# Tuning a nanobody against a bacteriocin immunity protein

The target was a bacteriocin immunity protein from Companilactobacillus.

Target sequence: MGENLKTETFQIIDAMYNQLHNEKRDQQILNILLKAGAALNKNVPPQIVATKTVNGFSLYILTHSNEIFGSKISQEISELTRISRVAGYQWSSTGLGDLRIQFE

Starting nanobody, numbered sequentially along the chain: QLQLVESGGGLVQAGGSMRLSCAASGTEYVDLMGWHRQAPGKQRELVAKILDGVTLYDDSVKGRFTISRDNTKNTVYLQMNSLKVEDTAVYYCAAKSAWESPDYYWGQGTQVTVSS

Structure prediction before any mutation:
Amino acid sequence: MGENLKTETFQIIDAMYNQLHNEKRDQQILNILLKAGAALNKNVPPQIVATKTVNGFSLYILTHSNEIFGSKISQEISELTRISRVAGYQWSSTGLGDLRIQFE
Amino acid sequence: QLQLVESGGGLVQAGGSMRLSCAASGTEYVDLMGWHRQAPGKQRELVAKILDGVTLYDDSVKGRFTISRDNTKNTVYLQMNSLKVEDTAVYYCAAKSAWESPDYYWGQGTQVTVSS
């Protein structure tokens, strides 16, 4: 269960990174995905990685309201949201925060 | 094809509380919702936004105002506590598709008046 979810989460993160890197997007948004991949490699639960990635992208959008990522990224965000709710991990009380801090 | 309807405004004494609501209806899905305000003679300015549970507040309202959303009702709320005379303004609901559109839909506004 955990290894399948980890692999699925990594594939989504990798696809998002490749697209946004090819589009030459801001390094700030690319760094969210690089840190997400690194967290998966260190066995941070995929549900936590997905939550923190969605939160980081949402914060980026809230502070960059004219930047549009498109429907494919929107679908991948929806898949990460689904992963964040998969059973097998209880969400901790650490809460939401600045993504730069969350993956340090 | 999205309509935003604000409610909950009115007159309140300084130090008081008030809750605004904004219901979105129509065929278009929106995921970023928020509140802006415009005081007489001033430009419309951001109060708070919410996207996927993540919130952003203007510094002037942090700690006093709370934005929240009920996705089952497609409704956003603004809980305003410790109100000050300078919070007096027309409050506008705003919504858009965060990932796919730069353009906001706007409500008609609701007046909030804080008396000393």
């Amino acid at each position: 269960m955990g290894e399948n979810l980890k692999t699925e989460t990594f594939q989504i993160i990798d696809a998002m990174y490749n697209q946004l890197h090819n589009e030459k997007r801001d390094q700030q948004i690319l760094n969210i995905l690089l840190k997400a991949g690194a967290a998966l490699n260190k066995n941070v639960p995929p549900q936590i990685v997905a939550t923190k990635t969605v939160n980081g992208f949402s914060l980026y959008i809230l502070t960059h309201s004219n930047e549009i990522f498109g429907s494919k990224i929107s679908q991948e965000i929806s898949e990460l949201t689904r992963i964040s709710r998969v059973a097998g991990y209880q969400w901790s009380s650490t809460g939401l925060g600045d993504l730069r801090i969350q993956f340090e | 094809q999205l309509q935003l309807v604000e409610s909950g405004g009115g007159l309140v004494q300084a130090g008081g509380s008030m809750r605004l609501s904004c219901a979105a209806s129509g065929t278009e899905y929106v995921d970023l919702m928020g509140w802006h305000r415009q005081a007489p003679g001033k430009q419309r300015e951001l109060v708070a936004k919410i996207l996927d549970g993540v919130t952003l507040y203007d510094d002037s309202v942090k700690g006093r105002f709370t934005i929240s959303r009920d996705n089952t009702k497609n409704t956003v709320y603004l809980q305003m506590n410790s109100l000050k005379v300078e919070d007096t303004a027309v409050y506008y609901c705003a919504a858009k598709s965060a990932w796919e559109s730069p353009d906001y839909y706007w409500g008609q506004g609701t007046q909030v008046t804080v008396s000393s």

Every structure and change in binding described here was computed, not measured.

## Trial 1: Tryptophan 99 to serine

Changing the binder's tryptophan 99 to serine would probably compromise binding, the prediction indicated. Trp99, in the CDR3 loop, had rested against the target's Phe57, Ile61, Phe69, Ile73, Ser74 and Ile77, while its backbone hydrogen-bonded to those of Phe69 and Gly70. The mutant could not be placed reliably on the target, presumably because small, polar serine cannot cover such a hydrophobic patch.

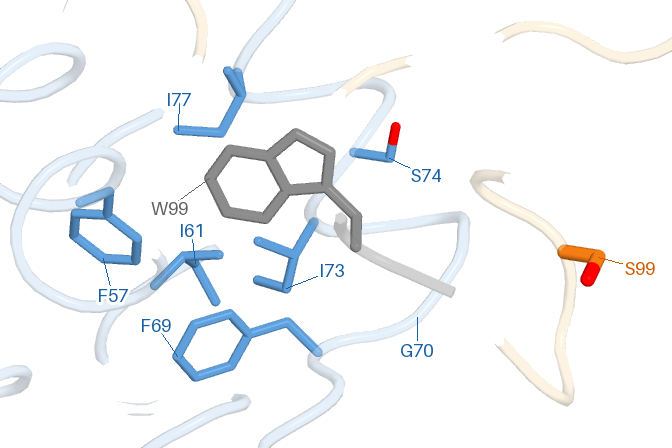
Tryptophan 99 (gray) to serine (orange), overlaid on the earlier pose, with target residues including Phe57, Ile61 and Phe69 in blue. Only one of the repeated predictions is pictured each time, with dashes for its possible hydrogen bonds; only those that persist from model to model count as bonds in the text.

## Trial 2: Isoleucine 50 to alanine

With isoleucine 50 changed to alanine, predicted affinity held roughly steady. This CDR2 residue had only grazed the target's Leu62, so trimming it may have removed little of value. The mutant's binding geometry was uncertain, however, and the starting design remained the running best.

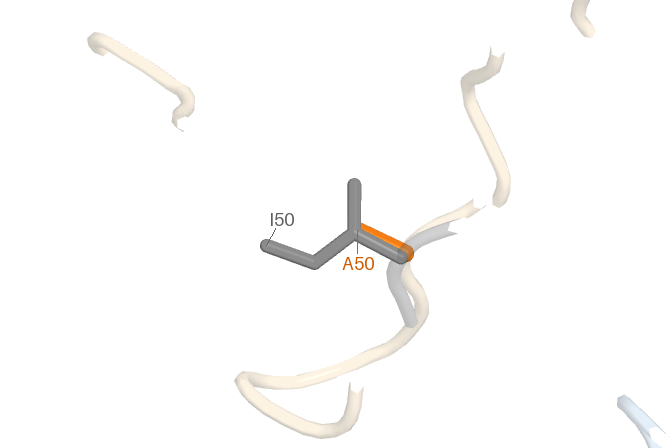
Isoleucine 50 to alanine, with no target residue near enough to draw.

## Trial 3: Lysine 96 to arginine

Mutating lysine 96 to arginine likely favored complex formation, according to the prediction. At this CDR3 position, both residues hydrogen-bonded to the backbone of the target's Ser65, so the contacts alone did not explain the gain. Arginine's longer reach and broader set of donors may suit that loop better. The Arg96 variant became the running best.

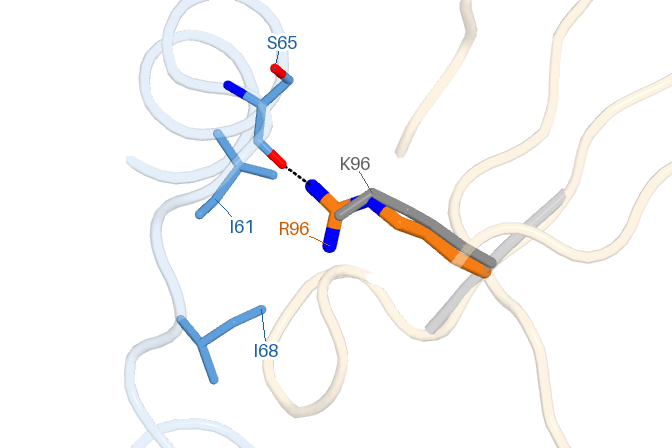
Lysine 96 to arginine, beside the target's Ile61, Ser65 and Ile68.

## Trial 4: Serine 101 to isoleucine

The prediction classed serine 101 to isoleucine as strongly affinity-reducing. Ser101, in CDR3, had made only glancing contact with the target's Ile68, too little to explain such a loss, and the mutant had no dependable binding mode. A bulky, branched side chain may have disturbed the shape of the loop.

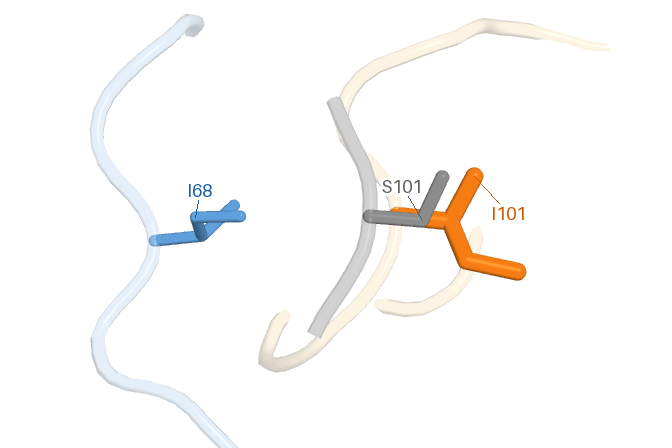
Serine 101 to isoleucine, near the target's Ile68.

## Trial 5: Glutamate 100 to tyrosine

When glutamate 100 became tyrosine, predicted binding went down sharply. In the running best, this CDR3 glutamate lay against the target's Ser71 and Ser74 and hydrogen-bonded to the latter. A large ring may fit poorly beside those small polar residues, although the mutant's placement was too uncertain to tell.

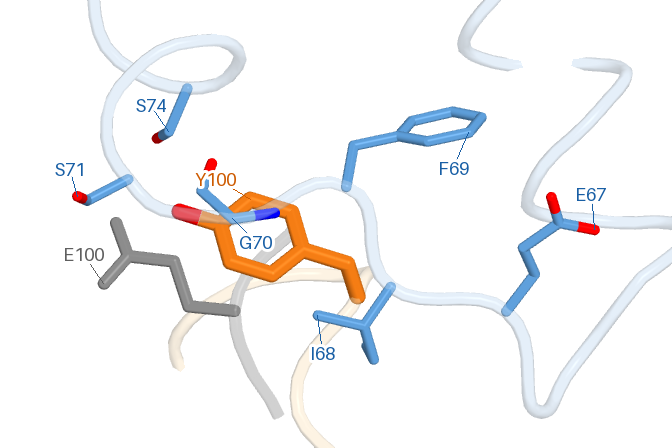
Glutamate 100 to tyrosine, overlaid on the earlier pose, with target residues including Ser71 and Ser74.

## Trial 6: Leucine 56 to glutamate

If leucine 56 were changed to glutamate, the modelling suggested, binding would probably suffer. Leu56, in CDR2, had leaned on the target's Leu62 and Thr63. No trustworthy complex emerged for the mutant, but a carboxylate is costly to pull out of water, and a neighboring leucine offers it nothing in return.

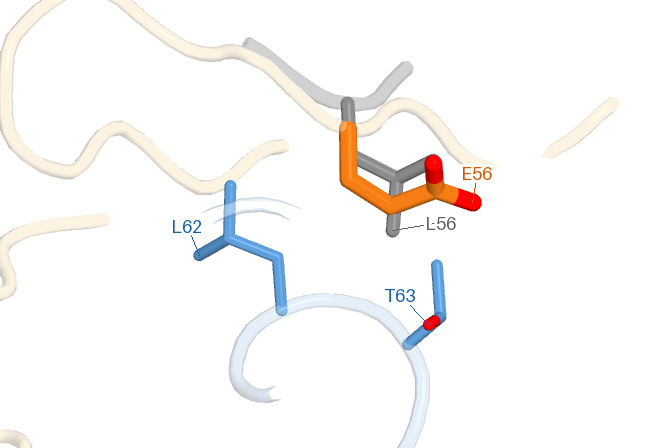
Leucine 56 to glutamate, beside the target's Leu62 and Thr63.

## Trial 7: Tryptophan 99 to phenylalanine

With tryptophan 99 changed to phenylalanine, predicted affinity rose. Phe99 kept the contacts with the target's Phe57, Ile61, Phe69, Ser74 and Ile77, along with the backbone hydrogen bonds to Phe69 and Gly70. It also reached the target's Ile73, which tryptophan had touched in the starting design but not in the running best. Next door, the binder's Ala98 gained a contact with the target's Ile61.

The smaller ring probably let the loop settle more snugly while still covering the hydrophobic patch. Phe99 joined Arg96 in the running best.

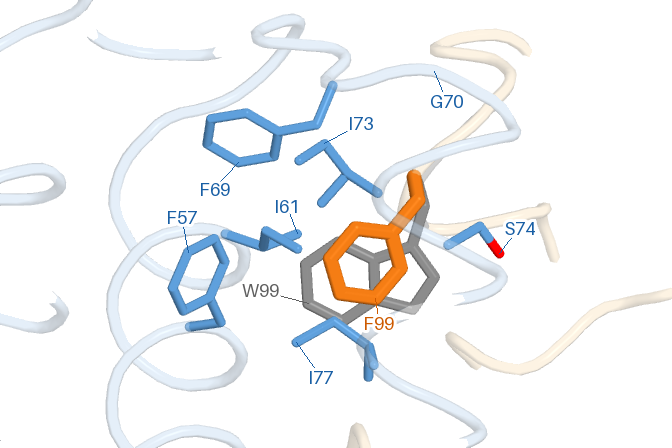
Tryptophan 99 to phenylalanine, among target residues including Phe57, Ile61, Phe69 and Ile73.

## Trial 8: Proline 102 to serine

Proline 102 to serine was predicted to disfavor complex formation heavily. Pro102, in CDR3, had sat against the target's Ile68, whereas the mutant found no convincing position on the target. Proline offers both a nonpolar ring and a constrained backbone, and losing either could have mattered.

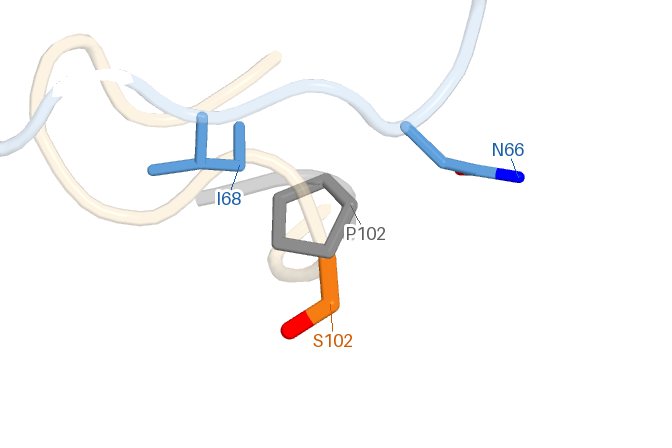
Proline 102 to serine, overlaid on the earlier pose, near the target's Asn66 and Ile68.

## Trial 9: Phenylalanine 99 to serine

Phenylalanine 99 to serine came out as strongly affinity-reducing in the prediction. It removed the ring that had covered the target's patch around Phe57, Ile61 and Phe69, and left the binding mode unresolved. Serine could in principle make the same backbone hydrogen bonds, so this result, like trial 1, pointed to the side chain as the anchor.

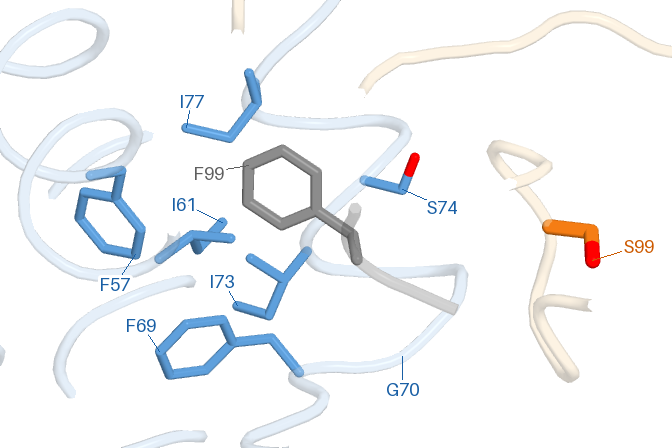
Phenylalanine 99 to serine, overlaid on the earlier pose, with target residues including Phe57, Ile61 and Phe69.

## Trial 10: Leucine 56 to tyrosine

When leucine 56 became tyrosine, predicted binding stayed about where it was. Tyr56 met the target's Leu62 and Thr63, just as leucine had. Its ring apparently supplied comparable nonpolar surface, but the extra bulk found no new partner. The running best kept Leu56.

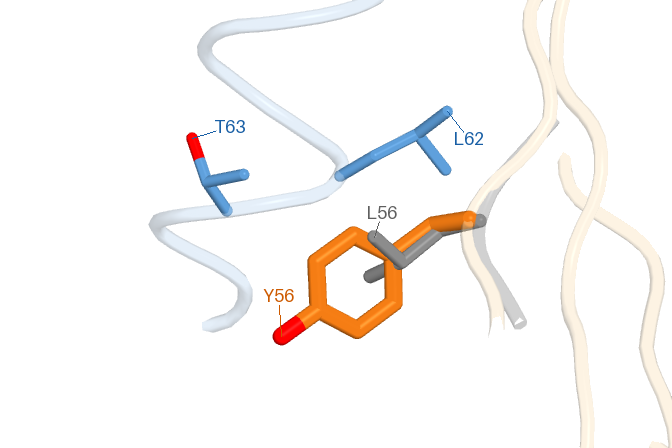
Leucine 56 to tyrosine, beside the target's Leu62 and Thr63.

## Trial 11: Glutamate 100 to tyrosine, alongside Phe99

If glutamate 100 were changed to tyrosine with Phe99 in place, binding was expected to be severely compromised. This time the complex could be modelled. Tyr100 lay against the target's Gly70, Ser71 and Ser74 but lacked the hydrogen bond to Ser74. The binder's Phe99 also lost the target's Phe57, and the binder's Asp52 lost the target's Val54. Accommodating the ring may have shifted the wider interface.

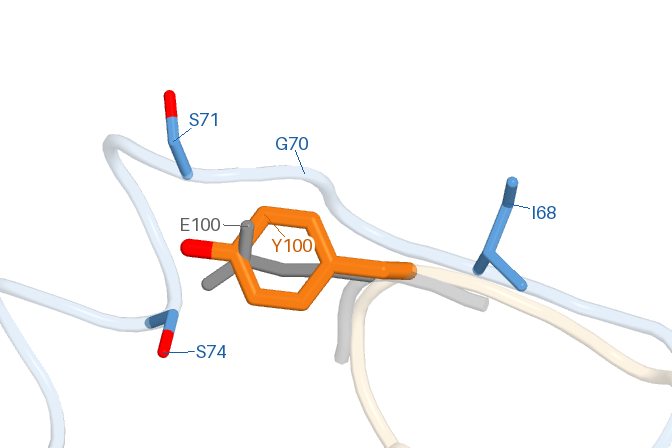
Glutamate 100 to tyrosine, near the target's Ile68, Gly70, Ser71 and Ser74.

## Trial 12: Glutamate 100 to serine

With glutamate 100 shortened to serine, computed affinity fell. Ser100 gave up the target's Ser71 and Ser74 and merely brushed its Ile68. The binder's Phe99 lost both its contact with the target's Phe57 and its backbone hydrogen bond to Phe69. Although polar, serine was probably too short to reach glutamate's partners.

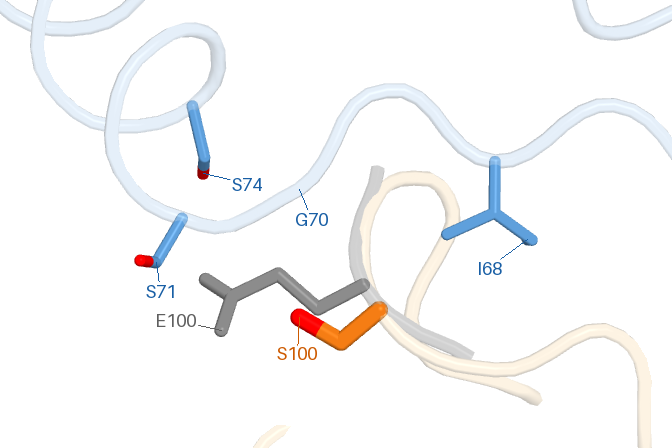
Glutamate 100 to serine, near the target's Ile68, Gly70, Ser71 and Ser74.

## Trial 13: Aspartate 52 to asparagine

Aspartate 52 to asparagine was predicted to favor complex formation. Both versions of this CDR2 residue touched the target's Val54 and hydrogen-bonded to its Ser58, so the contacts offered no explanation. Plausibly, a neutral amide kept the bond while sitting more comfortably than a charge beside a largely nonpolar stretch of helix. Asn52 was carried forward with Arg96 and Phe99.

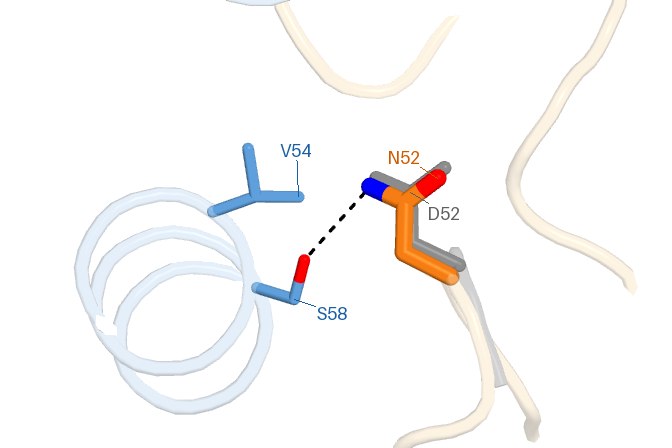
Aspartate 52 to asparagine, beside the target's Val54 and Ser58.

## Trial 14: Leucine 56 to phenylalanine

The prediction classed leucine 56 to phenylalanine as roughly affinity-neutral. Like tyrosine, Phe56 preserved the contacts with the target's Leu62 and Thr63. The hydrogen bond from the binder's Arg96 to the target's Ser65 disappeared without an evident net cost. Leu56 stayed in the running best.

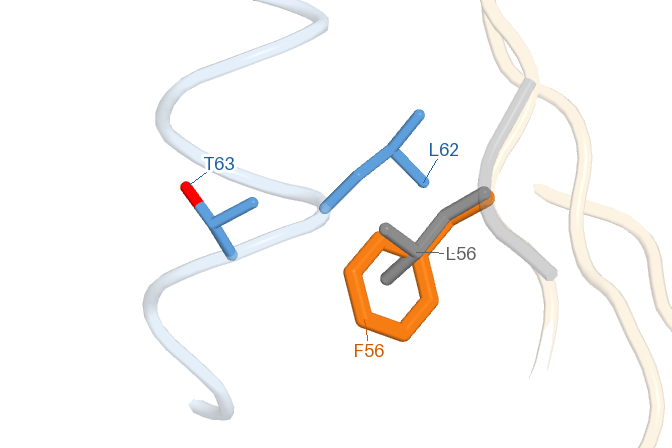
Leucine 56 to phenylalanine, beside the target's Leu62 and Thr63.

## Trial 15: Arginine 96 to asparagine

When arginine 96 became asparagine, predicted binding dropped steeply. Asn96 lost the hydrogen bond to the target's Ser65 and made no lasting contact in its place. The binder's Leu32 and Ala98 also parted from the target's Leu62 and Ile61, respectively. Since trial 14 had tolerated losing that bond, a long, positive side chain may also help support the surrounding interface.

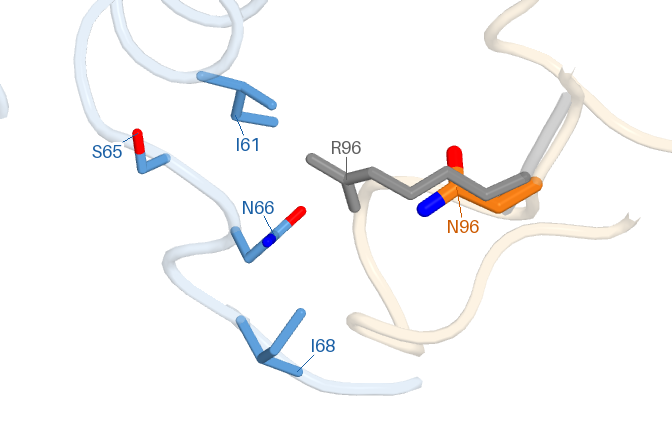
Arginine 96 to asparagine, near the target's Ile61, Ser65, Asn66 and Ile68.

## Trial 16: Glutamate 100 to histidine

If glutamate 100 were changed to histidine, binding was expected to be largely untouched. His100 left the target's Ser74 but touched and hydrogen-bonded to its Ser71. The binder's Phe99 lost the same contacts as in trial 12, so those losses alone could not explain serine's result. A hydrogen bond to either target serine may have been enough. The running best kept Glu100.

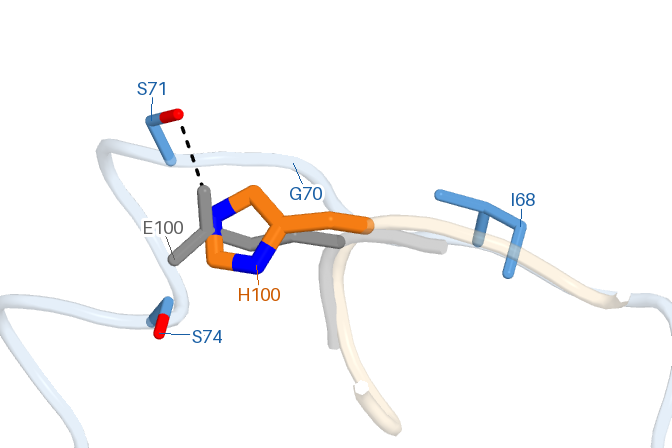
Glutamate 100 to histidine, near the target's Ile68, Gly70, Ser71 and Ser74.

## Trial 17: Leucine 56 to glutamate, alongside Asn52 and Phe99

With leucine 56 changed to glutamate in this later background, predicted affinity fell. Glu56 still touched the target's Leu62 but no longer met its Thr63. Because leucine, tyrosine and phenylalanine had all fared similarly, charge was a likelier cause than size, and the mutation was not kept.

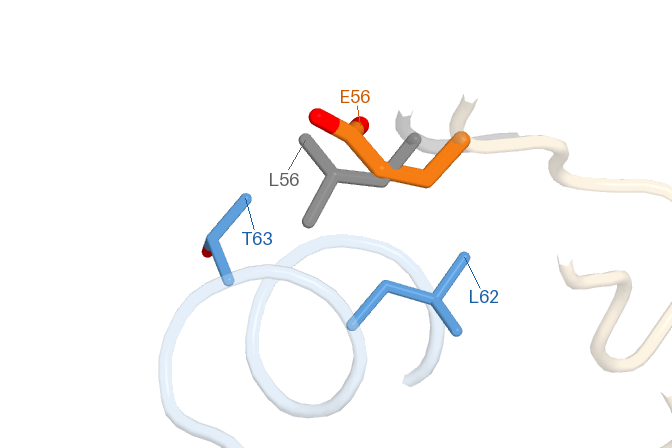
Leucine 56 to glutamate, near the target's Leu62 and Thr63.

## What this target wants from a binder

The best design overall combined aspartate 52 to asparagine, lysine 96 to arginine and tryptophan 99 to phenylalanine. Its predicted binding was far better than the starting design's, and its interface was modelled with confidence.

Final sequence: QLQLVESGGGLVQAGGSMRLSCAASGTEYVDLMGWHRQAPGKQRELVAKILNGVTLYDDSVKGRFTISRDNTKNTVYLQMNSLKVEDTAVYYCAARSAFESPDYYWGQGTQVTVSS

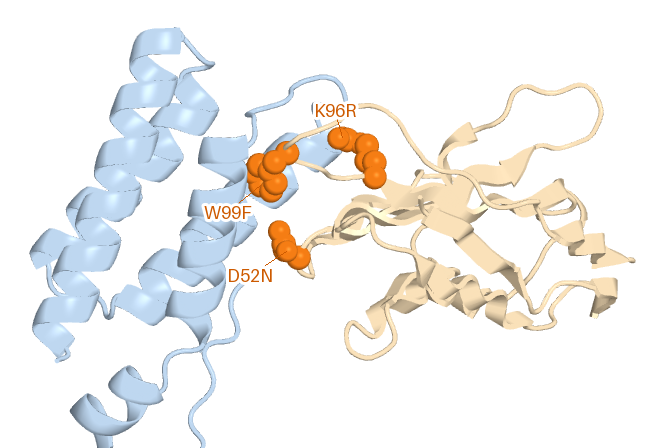
The final complex, with the target in pale blue, the binder in pale orange, and the binder's Asn52, Arg96 and Phe99 side chains as orange spheres.

In CDR3, the predictions favored an aromatic anchor at position 99, preferably phenylalanine, against the target's hydrophobic patch around Phe57, Ile61 and Phe69. Around it, they favored a long, positive side chain at 96, ideally arginine, and glutamate or histidine at 100 to hydrogen-bond with the target's Ser74 or Ser71. The binder's Ser101 and Pro102 looked worth keeping, although each faced only one substitution.

In CDR2, they favored a neutral hydrogen-bonding residue at 52 and leucine or an aromatic at 56. The binder's Leu32, Lys49, Leu51 and Val54 also gathered around the target's Leu62, but were never varied.

The predictions argued against negative charge at 52 or 56, short polar replacements at 96, 99, 100 or 102, and added bulk in the form of tyrosine at 100 or isoleucine at 101.